The target is a Fur family transcriptional regulator from an unclassified Algoriphagus.

Target sequence: MRNTPARRKILAVITNSDHILSYPEIKALIGEICSRVTIYRVLERLEQEGAIYKVAGVDGTFRFGSQSPKDNRNSYIHFSCNACRSVTKLNEDSVTINGPLMHQIHFSYLSITGLCPECRESQKI

Starting nanobody, numbered sequentially along the chain: EVQLVESGGGLVQPGGSLRLSCAASGYSIGGHVMGWYRQAPGKGREFVAAIVPRPDTGYADSVKGRFTISRDNSKNTVYLQMNSLRAEDTAVYYCAAAGPYDDDYEYWGQGTQVTVSS

Folding the sequences together gives this model.
Amino acid sequence: MRNTPARRKILAVITNSDHILSYPEIKALIGEICSRVTIYRVLERLEQEGAIYKVAGVDGTFRFGSQSPKDNRNSYIHFSCNACRSVTKLNEDSVTINGPLMHQIHFSYLSITGLCPECRESQKI
Amino acid sequence: EVQLVESGGGLVQPGGSLRLSCAASGYSIGGHVMGWYRQAPGKGREFVAAIVPRPDTGYADSVKGRFTISRDNSKNTVYLQMNSLRAEDTAVYYCAAAGPYDDDYEYWGQGTQVTVSS
């Protein structure tokens, strides 16, 4: 795919985020540089190229995260905040599987929900 | 009744700075997409800046490096810090808040005038 201004901006906002971004968030962050159809086309191509990955949130909306060649891990842990609805990546070492596992794992994805640190703190007096 | 009220506009010389504020009522800004747009005389509204939850920000190329969007959830207020102002920044600046699905801006303020002139 050609490296258009739209492709560069969309990839940049996804790559620079510590969060897993939804379509509305991507649209807002890039401004009105291209149509809705163009944004979805770019996202589809970036996923096909392996530059980003797509996951479904607990609410059924899709979110997009960057996929780095340096990060050769096939395990992704996402945390979804019930209060602010942000989705963040957790370090894969944050969760371990205990007990014997007879399966050969090629890819894993785990979605965890609760309150993020900021929302948890705002609920204290 | 969602209301967005902009303030902080005014007359400033080129190279100067202004800080715009957008106070929201009837709407909690903390979990939503918020944005700033501007409209110069005879032109359509144009994108300036946006902030999403977990404060990723986006800017129009013409203002990047000079303008900073931020928010204070405890004051339910979004800010636009404008530095190194130029004559072409002269416009009415509008605060915008996303509707329930965060895919379109549904709520708009009345605007605040920014004039950059010698």

All structures and outcomes here are computed rather than measured, with each effect on binding judged from the interface of a predicted complex.

## Variant 1: Val33Ile/Asp103Glu

The binder's Val33, in CDR1, rests against target Ala28. Its Asp103, in CDR3, touches target Pro24 and makes a backbone hydrogen bond to Lys27.

Predicted affinity rises, and this variant becomes the parent sequence. Ile33 covers target Pro24, Glu25 and Ala28. Glu103 keeps the backbone bond, lies against target Tyr23 and forms a salt bridge with Arg36. Each side chain gains a carbon, which probably improves its reach, though either swap could account for the gain.

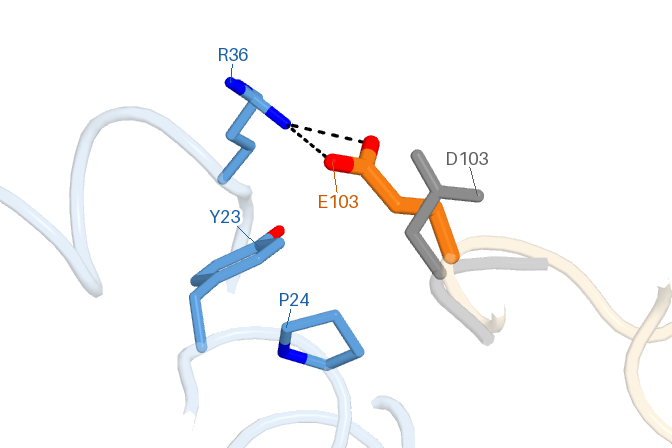
Asp103Glu, with the old side chain in gray, the new one in orange, and target Tyr23, Pro24 and Arg36 in blue. Throughout, dashed lines are the polar contacts of just the one model drawn; only those that persist from model to model count as bonds in the text.

## Variant 2: Gly58His

Gly58, in the binder's CDR2, only grazes target Leu29.

The swap is computed to be strongly unfavorable, and the binder can no longer be placed reliably on the target. There may be no room for a ring here, or the loop may need glycine's flexibility.

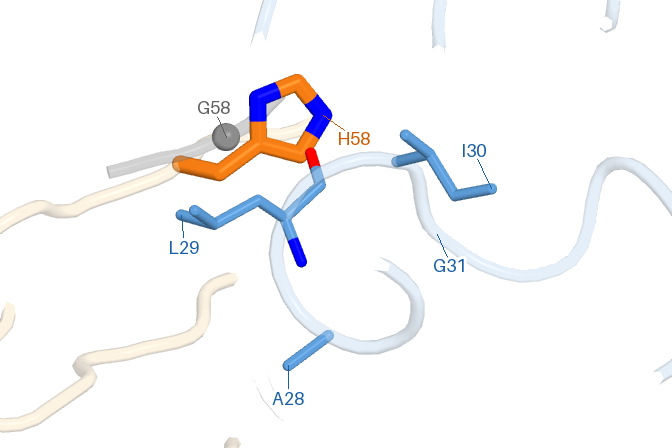
Gly58His beside target Ala28, Leu29, Ile30 and Gly31.

## Variant 3: Val52Asn/Asp56Met

In CDR2, Val52 sits against target Glu25 and Leu29, while Asp56 hydrogen-bonds to target Ser17 and also touches Leu29.

The modelled interaction gets much weaker, with no dependable binding arrangement. Making a hydrophobic contact polar and removing a hydrogen-bonding carboxylate could both be costly, and their effects cannot be separated.

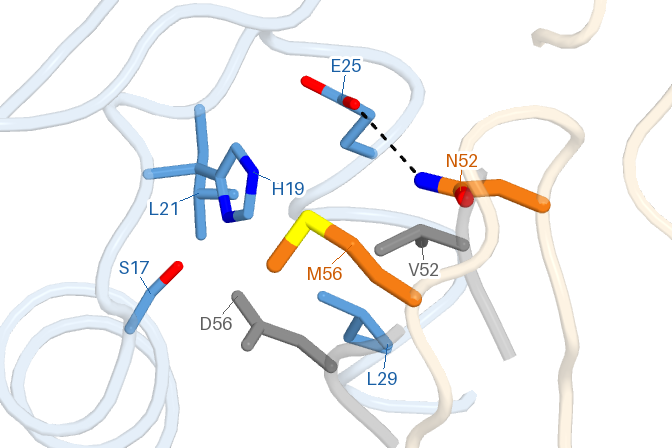
Val52Asn/Asp56Met with target Ser17, His19, Leu21, Glu25 and Leu29.

## Variant 4: Tyr59Lys/Asp104Glu

Tyr59 in CDR2 makes a backbone hydrogen bond to target Lys9, and Asp104 in CDR3 forms a salt bridge with target Lys27.

Predicted affinity falls, so neither swap is kept. Both interactions survive, but binder Glu103 loses contact with target Tyr23. That loss may contribute, as might the new positive charge near target Lys9.

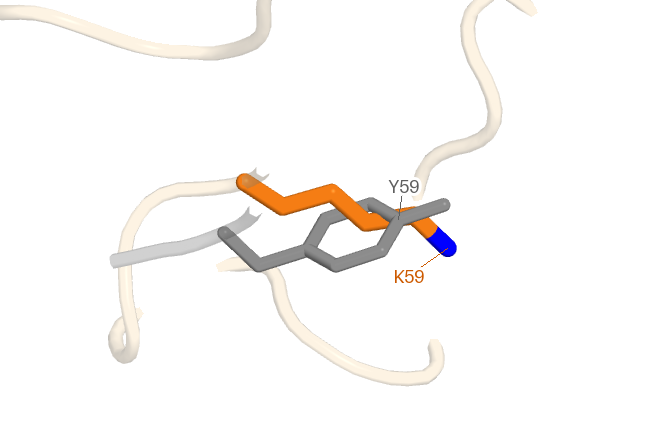
Tyr59Lys, with no target residue close enough to be drawn.

## Variant 5: Arg54Gly

Arg54 in CDR2 lies against target His19, Cys84, Ser86 and Glu118, forming a salt bridge with the last.

Removing this side chain is computed to be favorable, and Gly54 enters the parent sequence. The arginine's contacts give way to a backbone hydrogen bond with target His19, and binder Asp56 loses its packing against target Ser17. Glycine may let the loop settle against His19 with less strain, which could outweigh a salt bridge made by a long, mobile side chain.

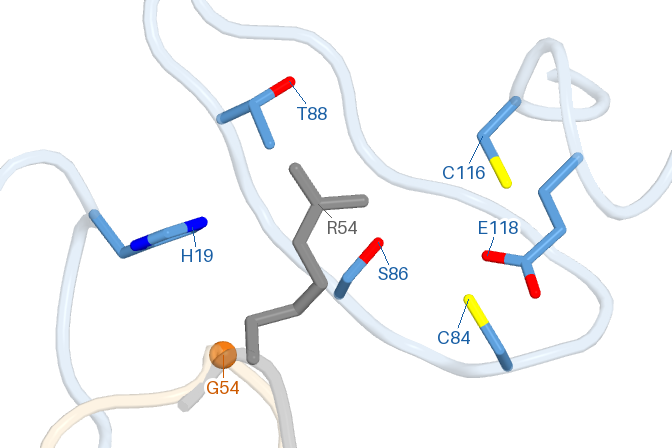
Arg54Gly among target residues including His19, Cys84, Ser86 and Glu118.

## Variant 6: Tyr101Phe/Asp104Gly

Within CDR3, Tyr101 brushes target Pro24 and Asp104 pairs with target Lys27.

Predicted affinity is essentially unchanged, and the parent sequence stays. Neither new residue holds a steady target contact, and binder Glu103 loses its bonds to target Lys27 and Arg36, while binder Asp56 regains its packing against target Ser17. The contacts do not readily explain why these losses cost so little.

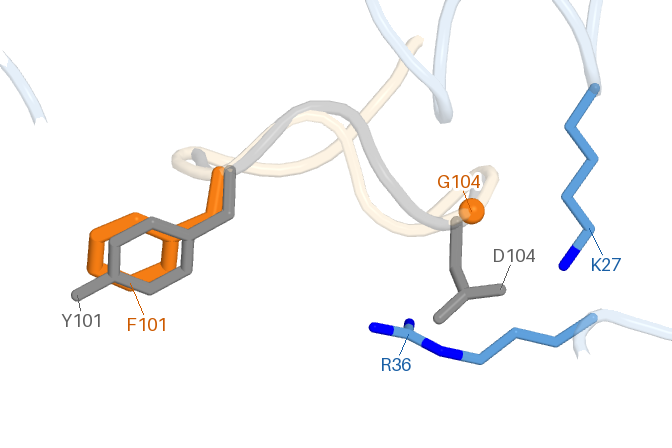
Tyr101Phe/Asp104Gly with target Lys27 and Arg36.

## Variant 7: Gly58Pro/Glu103Ile

Binder Gly58 is in marginal contact with target Leu29. Binder Glu103 supplies a backbone hydrogen bond to target Lys27 and a salt bridge to Arg36.

Predicted affinity falls sharply, and no trustworthy complex emerges. Isoleucine cannot form the salt bridge, and proline restricts the backbone. Since histidine at 58 also disrupts the model, losing that glycine is a plausible cause, although this pair does not isolate it.

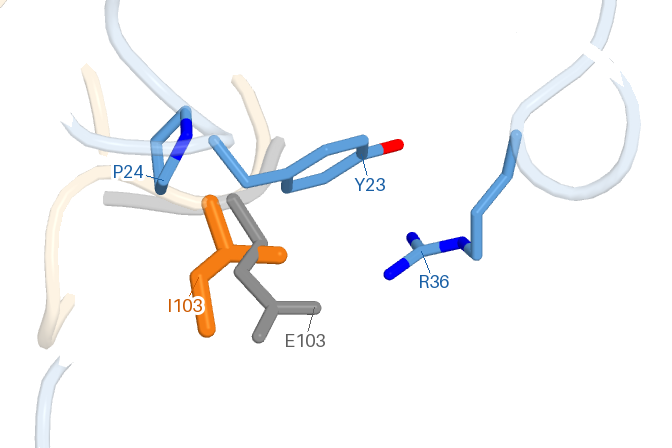
Glu103Ile, laid onto the parent sequence's pose, with target Tyr23, Pro24 and Arg36.

## Variant 8: Gly54Ile/Glu103Arg

The backbone of binder Gly54 bonds to target His19, while binder Glu103 engages target Lys27 and Arg36.

Together the swaps make the modelled interaction weaker. Ile54 keeps the hydrogen bond and adds packing against target His19, His78 and Val87, but Arg103 only skims target Lys27. Replacing the acidic partner of target Arg36 with a positive charge probably hurts, and bulk at 54 may too.

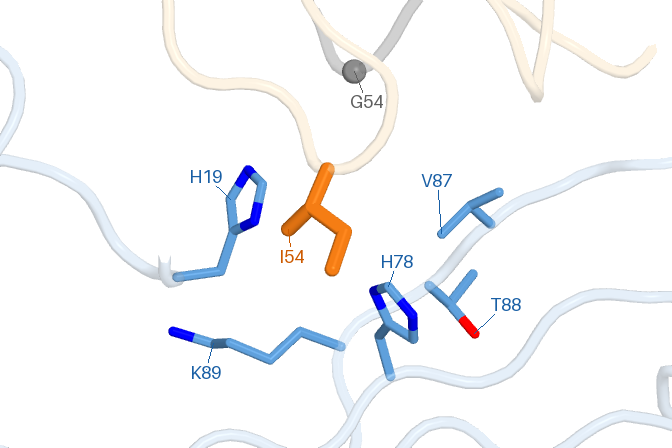
Gly54Ile with target His19, His78, Val87, Thr88 and Lys89.

## Variant 9: Gly30Ile/His32Phe

Neither Gly30 nor His32, both in the binder's CDR1, has a lasting contact with the target.

The modelled interaction gets stronger, and both swaps join the parent sequence. Ile30 nestles against target Ala83, Cys84 and Cys119, whereas Phe32 still has no steady partner. Binder Pro53 and Pro100 pick up target Cys84 and Arg85, respectively, though binder Ile33 leaves target Ala28. Covering a new nonpolar patch with isoleucine is the likeliest explanation, but Phe32 could help by shaping the loop.

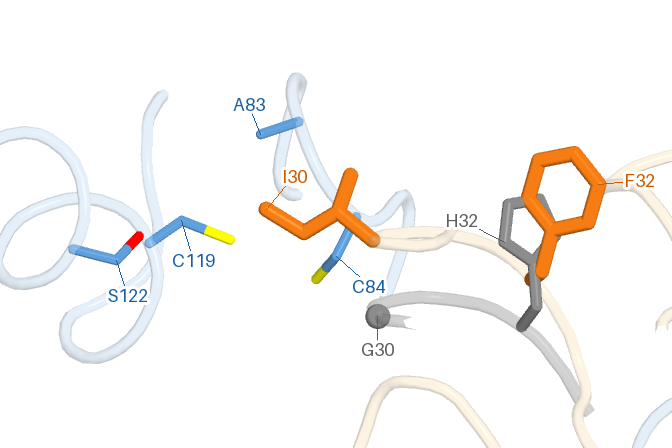
Gly30Ile/His32Phe with target Ala83, Cys84, Cys119 and Ser122.

## Variant 10: Asp102Asn

Asp102 in CDR3 makes only glancing contact with target Pro24.

The swap is computed to be about neutral and is not carried forward. Asn102 is just as peripheral, and binder Pro53 slips off target Cys84. The charge at 102 appears to matter little in this parent sequence.

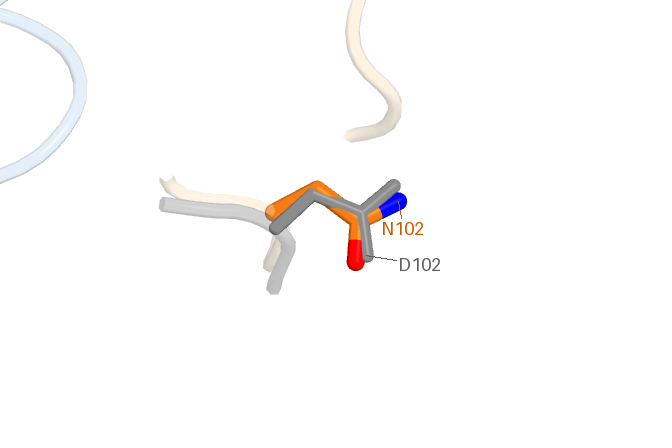
Asp102Asn, with no target residue near enough to show.

## Variant 11: Ala50Ile/Tyr101Leu

Ala50 in CDR2 sits against target Ala28, and Tyr101 in CDR3 now rests on target Asp59 and Thr61.

This pair is computed to be highly unfavorable. Ile50 touches target Leu29 as well as Ala28, and Leu101 keeps the tyrosine's partners, but the binder's framework Asp61 loses its salt bridge to target Lys9. A branched side chain in a close alanine-to-alanine contact may shift the binder, though a cost from Leu101 cannot be excluded.

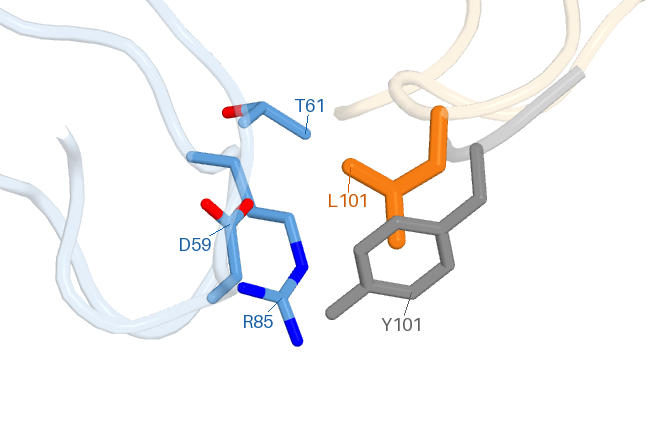
Tyr101Leu with target Asp59, Thr61 and Arg85.

## Variant 12: Ile33Asn

Ile33 in CDR1 lies across target Pro24 and Glu25.

Predicted affinity holds about level, leaving the parent sequence as it is. Asn33 contacts target Glu25 and Ala28. Elsewhere, binder Tyr101 gains a hydrogen bond to target Asp59 and binder Pro53 loses target Glu25. Position 33 seems to accept a polar side chain of similar size.

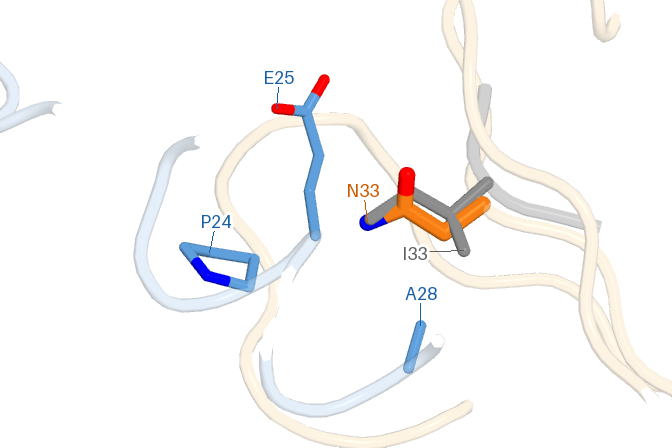
Ile33Asn beside target Pro24, Glu25 and Ala28.

## Variant 13: Gly54Ser/Thr57Ile

In CDR2, Gly54 has its backbone bond to target His19, and Thr57 scarcely reaches target Leu29.

The result is a weaker modelled interaction. Ser54 touches target His19 but hydrogen-bonds to Glu25 instead, and Ile57 stays marginal. Binder Pro55 gains contact with target His19, while binder Pro53 loses target Cys84. The loop may be pulled into a less suitable position despite the added bonds, although either swap could be responsible.

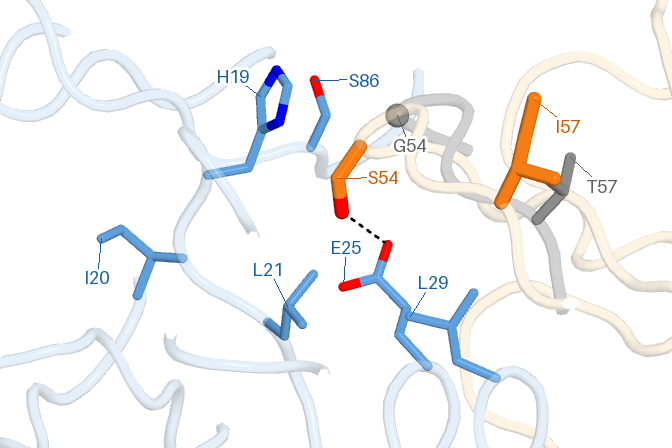
Gly54Ser/Thr57Ile with target residues including His19, Glu25, Leu29 and Ser86.

## Variant 14: Gly54Met/Tyr59His

Binder Gly54 meets target His19 through its backbone, and binder Tyr59 now only brushes target Lys9 and Leu29.

With these swaps, predicted affinity falls. Met54 leans on target His19 and Ser86 without the backbone bond, while His59 remains as loosely engaged as the tyrosine. The contact changes suggest position 54 as the cause without proving it.

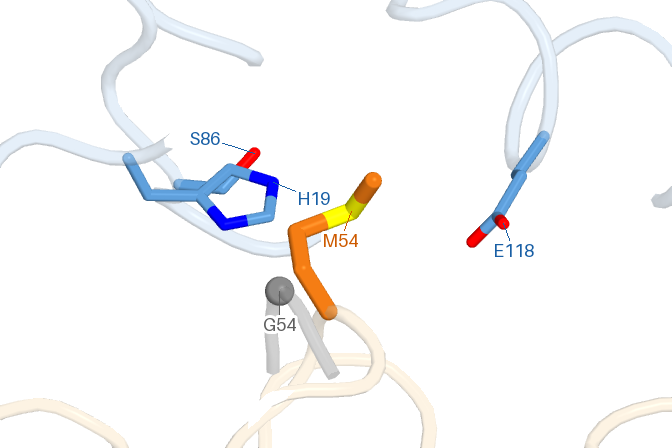
Gly54Met with target His19, Ser86 and Glu118.

## Variant 15: Val52Leu/Pro53Asp

These CDR2 neighbors both touch target Glu25. Val52 also contacts target Leu29, and Pro53 target Cys84.

The modelled interaction becomes far weaker. Leu52 keeps the valine's partners, but Asp53 hardly reaches target Cys84, and binder Gly54 loses its bond to target His19. Removing the rigid proline or enlarging residue 52 may distort the loop, and an acid near target Glu25 could add repulsion.

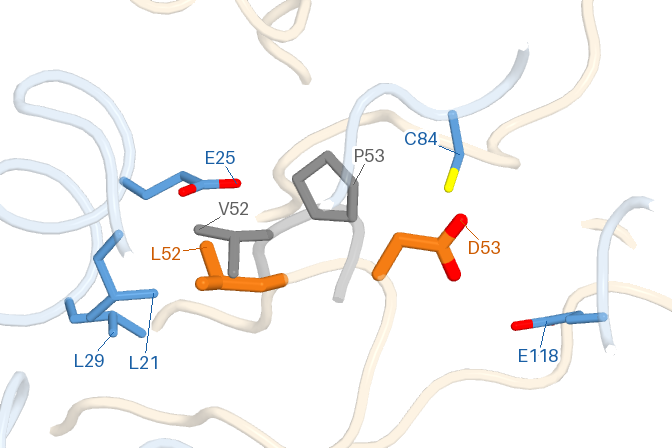
Val52Leu/Pro53Asp with target Leu21, Glu25, Leu29, Cys84 and Glu118.

## Variant 16: Tyr101Lys

Tyr101 in CDR3 is in contact with target Asp59 and Thr61.

There is little change in predicted affinity, so tyrosine stays. Lys101 keeps both contacts and hydrogen-bonds to the backbone of target Asp59. Losses elsewhere, including the salt bridge from binder Asp61 to target Lys9, may offset that bond. An aromatic ring appears unnecessary here, which points toward Ala50Ile as the costlier swap in variant 11, for reasons beyond that same lost bridge.

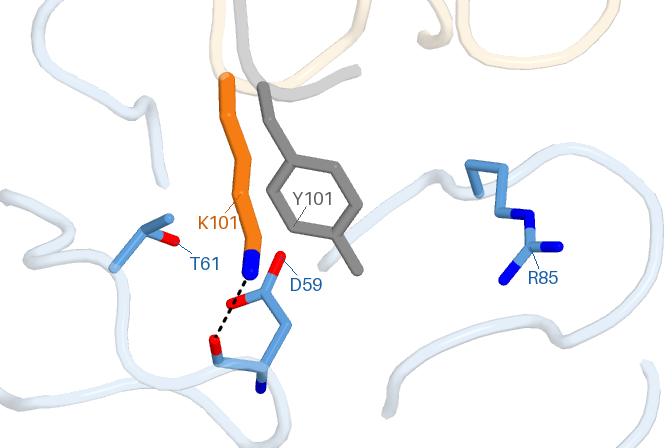
Tyr101Lys beside target Asp59, Thr61 and Arg85.

## Variant 17: Gly54Asp

The contact made by binder Gly54 is still its backbone hydrogen bond to target His19.

Aspartate is computed to be unfavorable. It keeps the bond and adds packing against target His19 and Ser86, but puts a negative charge close to target Glu25. Repulsion probably contributes. Because variants with arginine, isoleucine, serine or methionine here also trail their glycine counterparts, the broader reason may be that this turn fits best without a side chain.

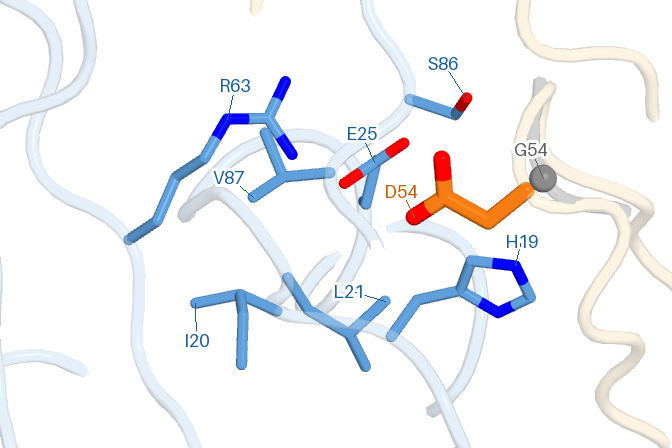
Gly54Asp with target residues including His19, Glu25, Arg63 and Ser86.

## What the target wants from a binder

The best design overall is variant 9, carrying Gly30Ile/His32Phe/Val33Ile/Arg54Gly/Asp103Glu. Its complex is predicted with confidence, and its modelled interaction is much stronger than that of the starting nanobody.

Final sequence: EVQLVESGGGLVQPGGSLRLSCAASGYSIIGFIMGWYRQAPGKGREFVAAIVPGPDTGYADSVKGRFTISRDNSKNTVYLQMNSLRAEDTAVYYCAAAGPYDEDYEYWGQGTQVTVSS

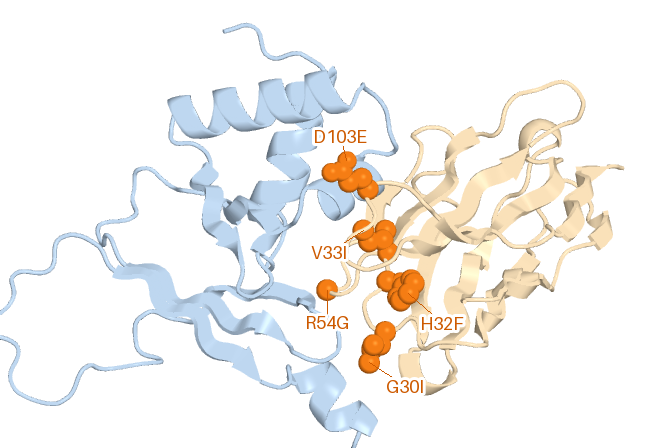
The final complex, with the target in pale blue, the binder in pale orange and side chains that differ from the start as orange spheres.

The predictions favor a compact CDR2 fitted against target Ser17, His19, Glu25, Ala28 and Leu29. That means small, nonpolar Ala50 and Val52, a proline at 53, a hydrogen-bonding Asp56, and glycines at 54 and 58. Single swaps support the two glycines, while the other preferences are inferred from pairs.

In CDR1, they favor a hydrophobic residue at 30 for target Ala83, Cys84 and Cys119, tested only alongside Phe32, and a medium-sized residue at 33. In CDR3, acids at 103 and 104 complement target Arg36 and Lys27, although one variant loses both bridges at little predicted cost. Binder positions 101 and 102 tolerate some change. Framework Tyr37, Phe47 and Asp61, never swapped, contact target Glu32, Gly31 and Lys9, respectively.

The predictions argue against replacing either of those CDR2 glycines and, less directly, against bulk at binder position 50, an acid at 53 or a positive charge at 103. Added contacts in CDR2 often accompany a weaker modelled interaction, so preserving that loop's fit appears to matter more than enlarging its side chains.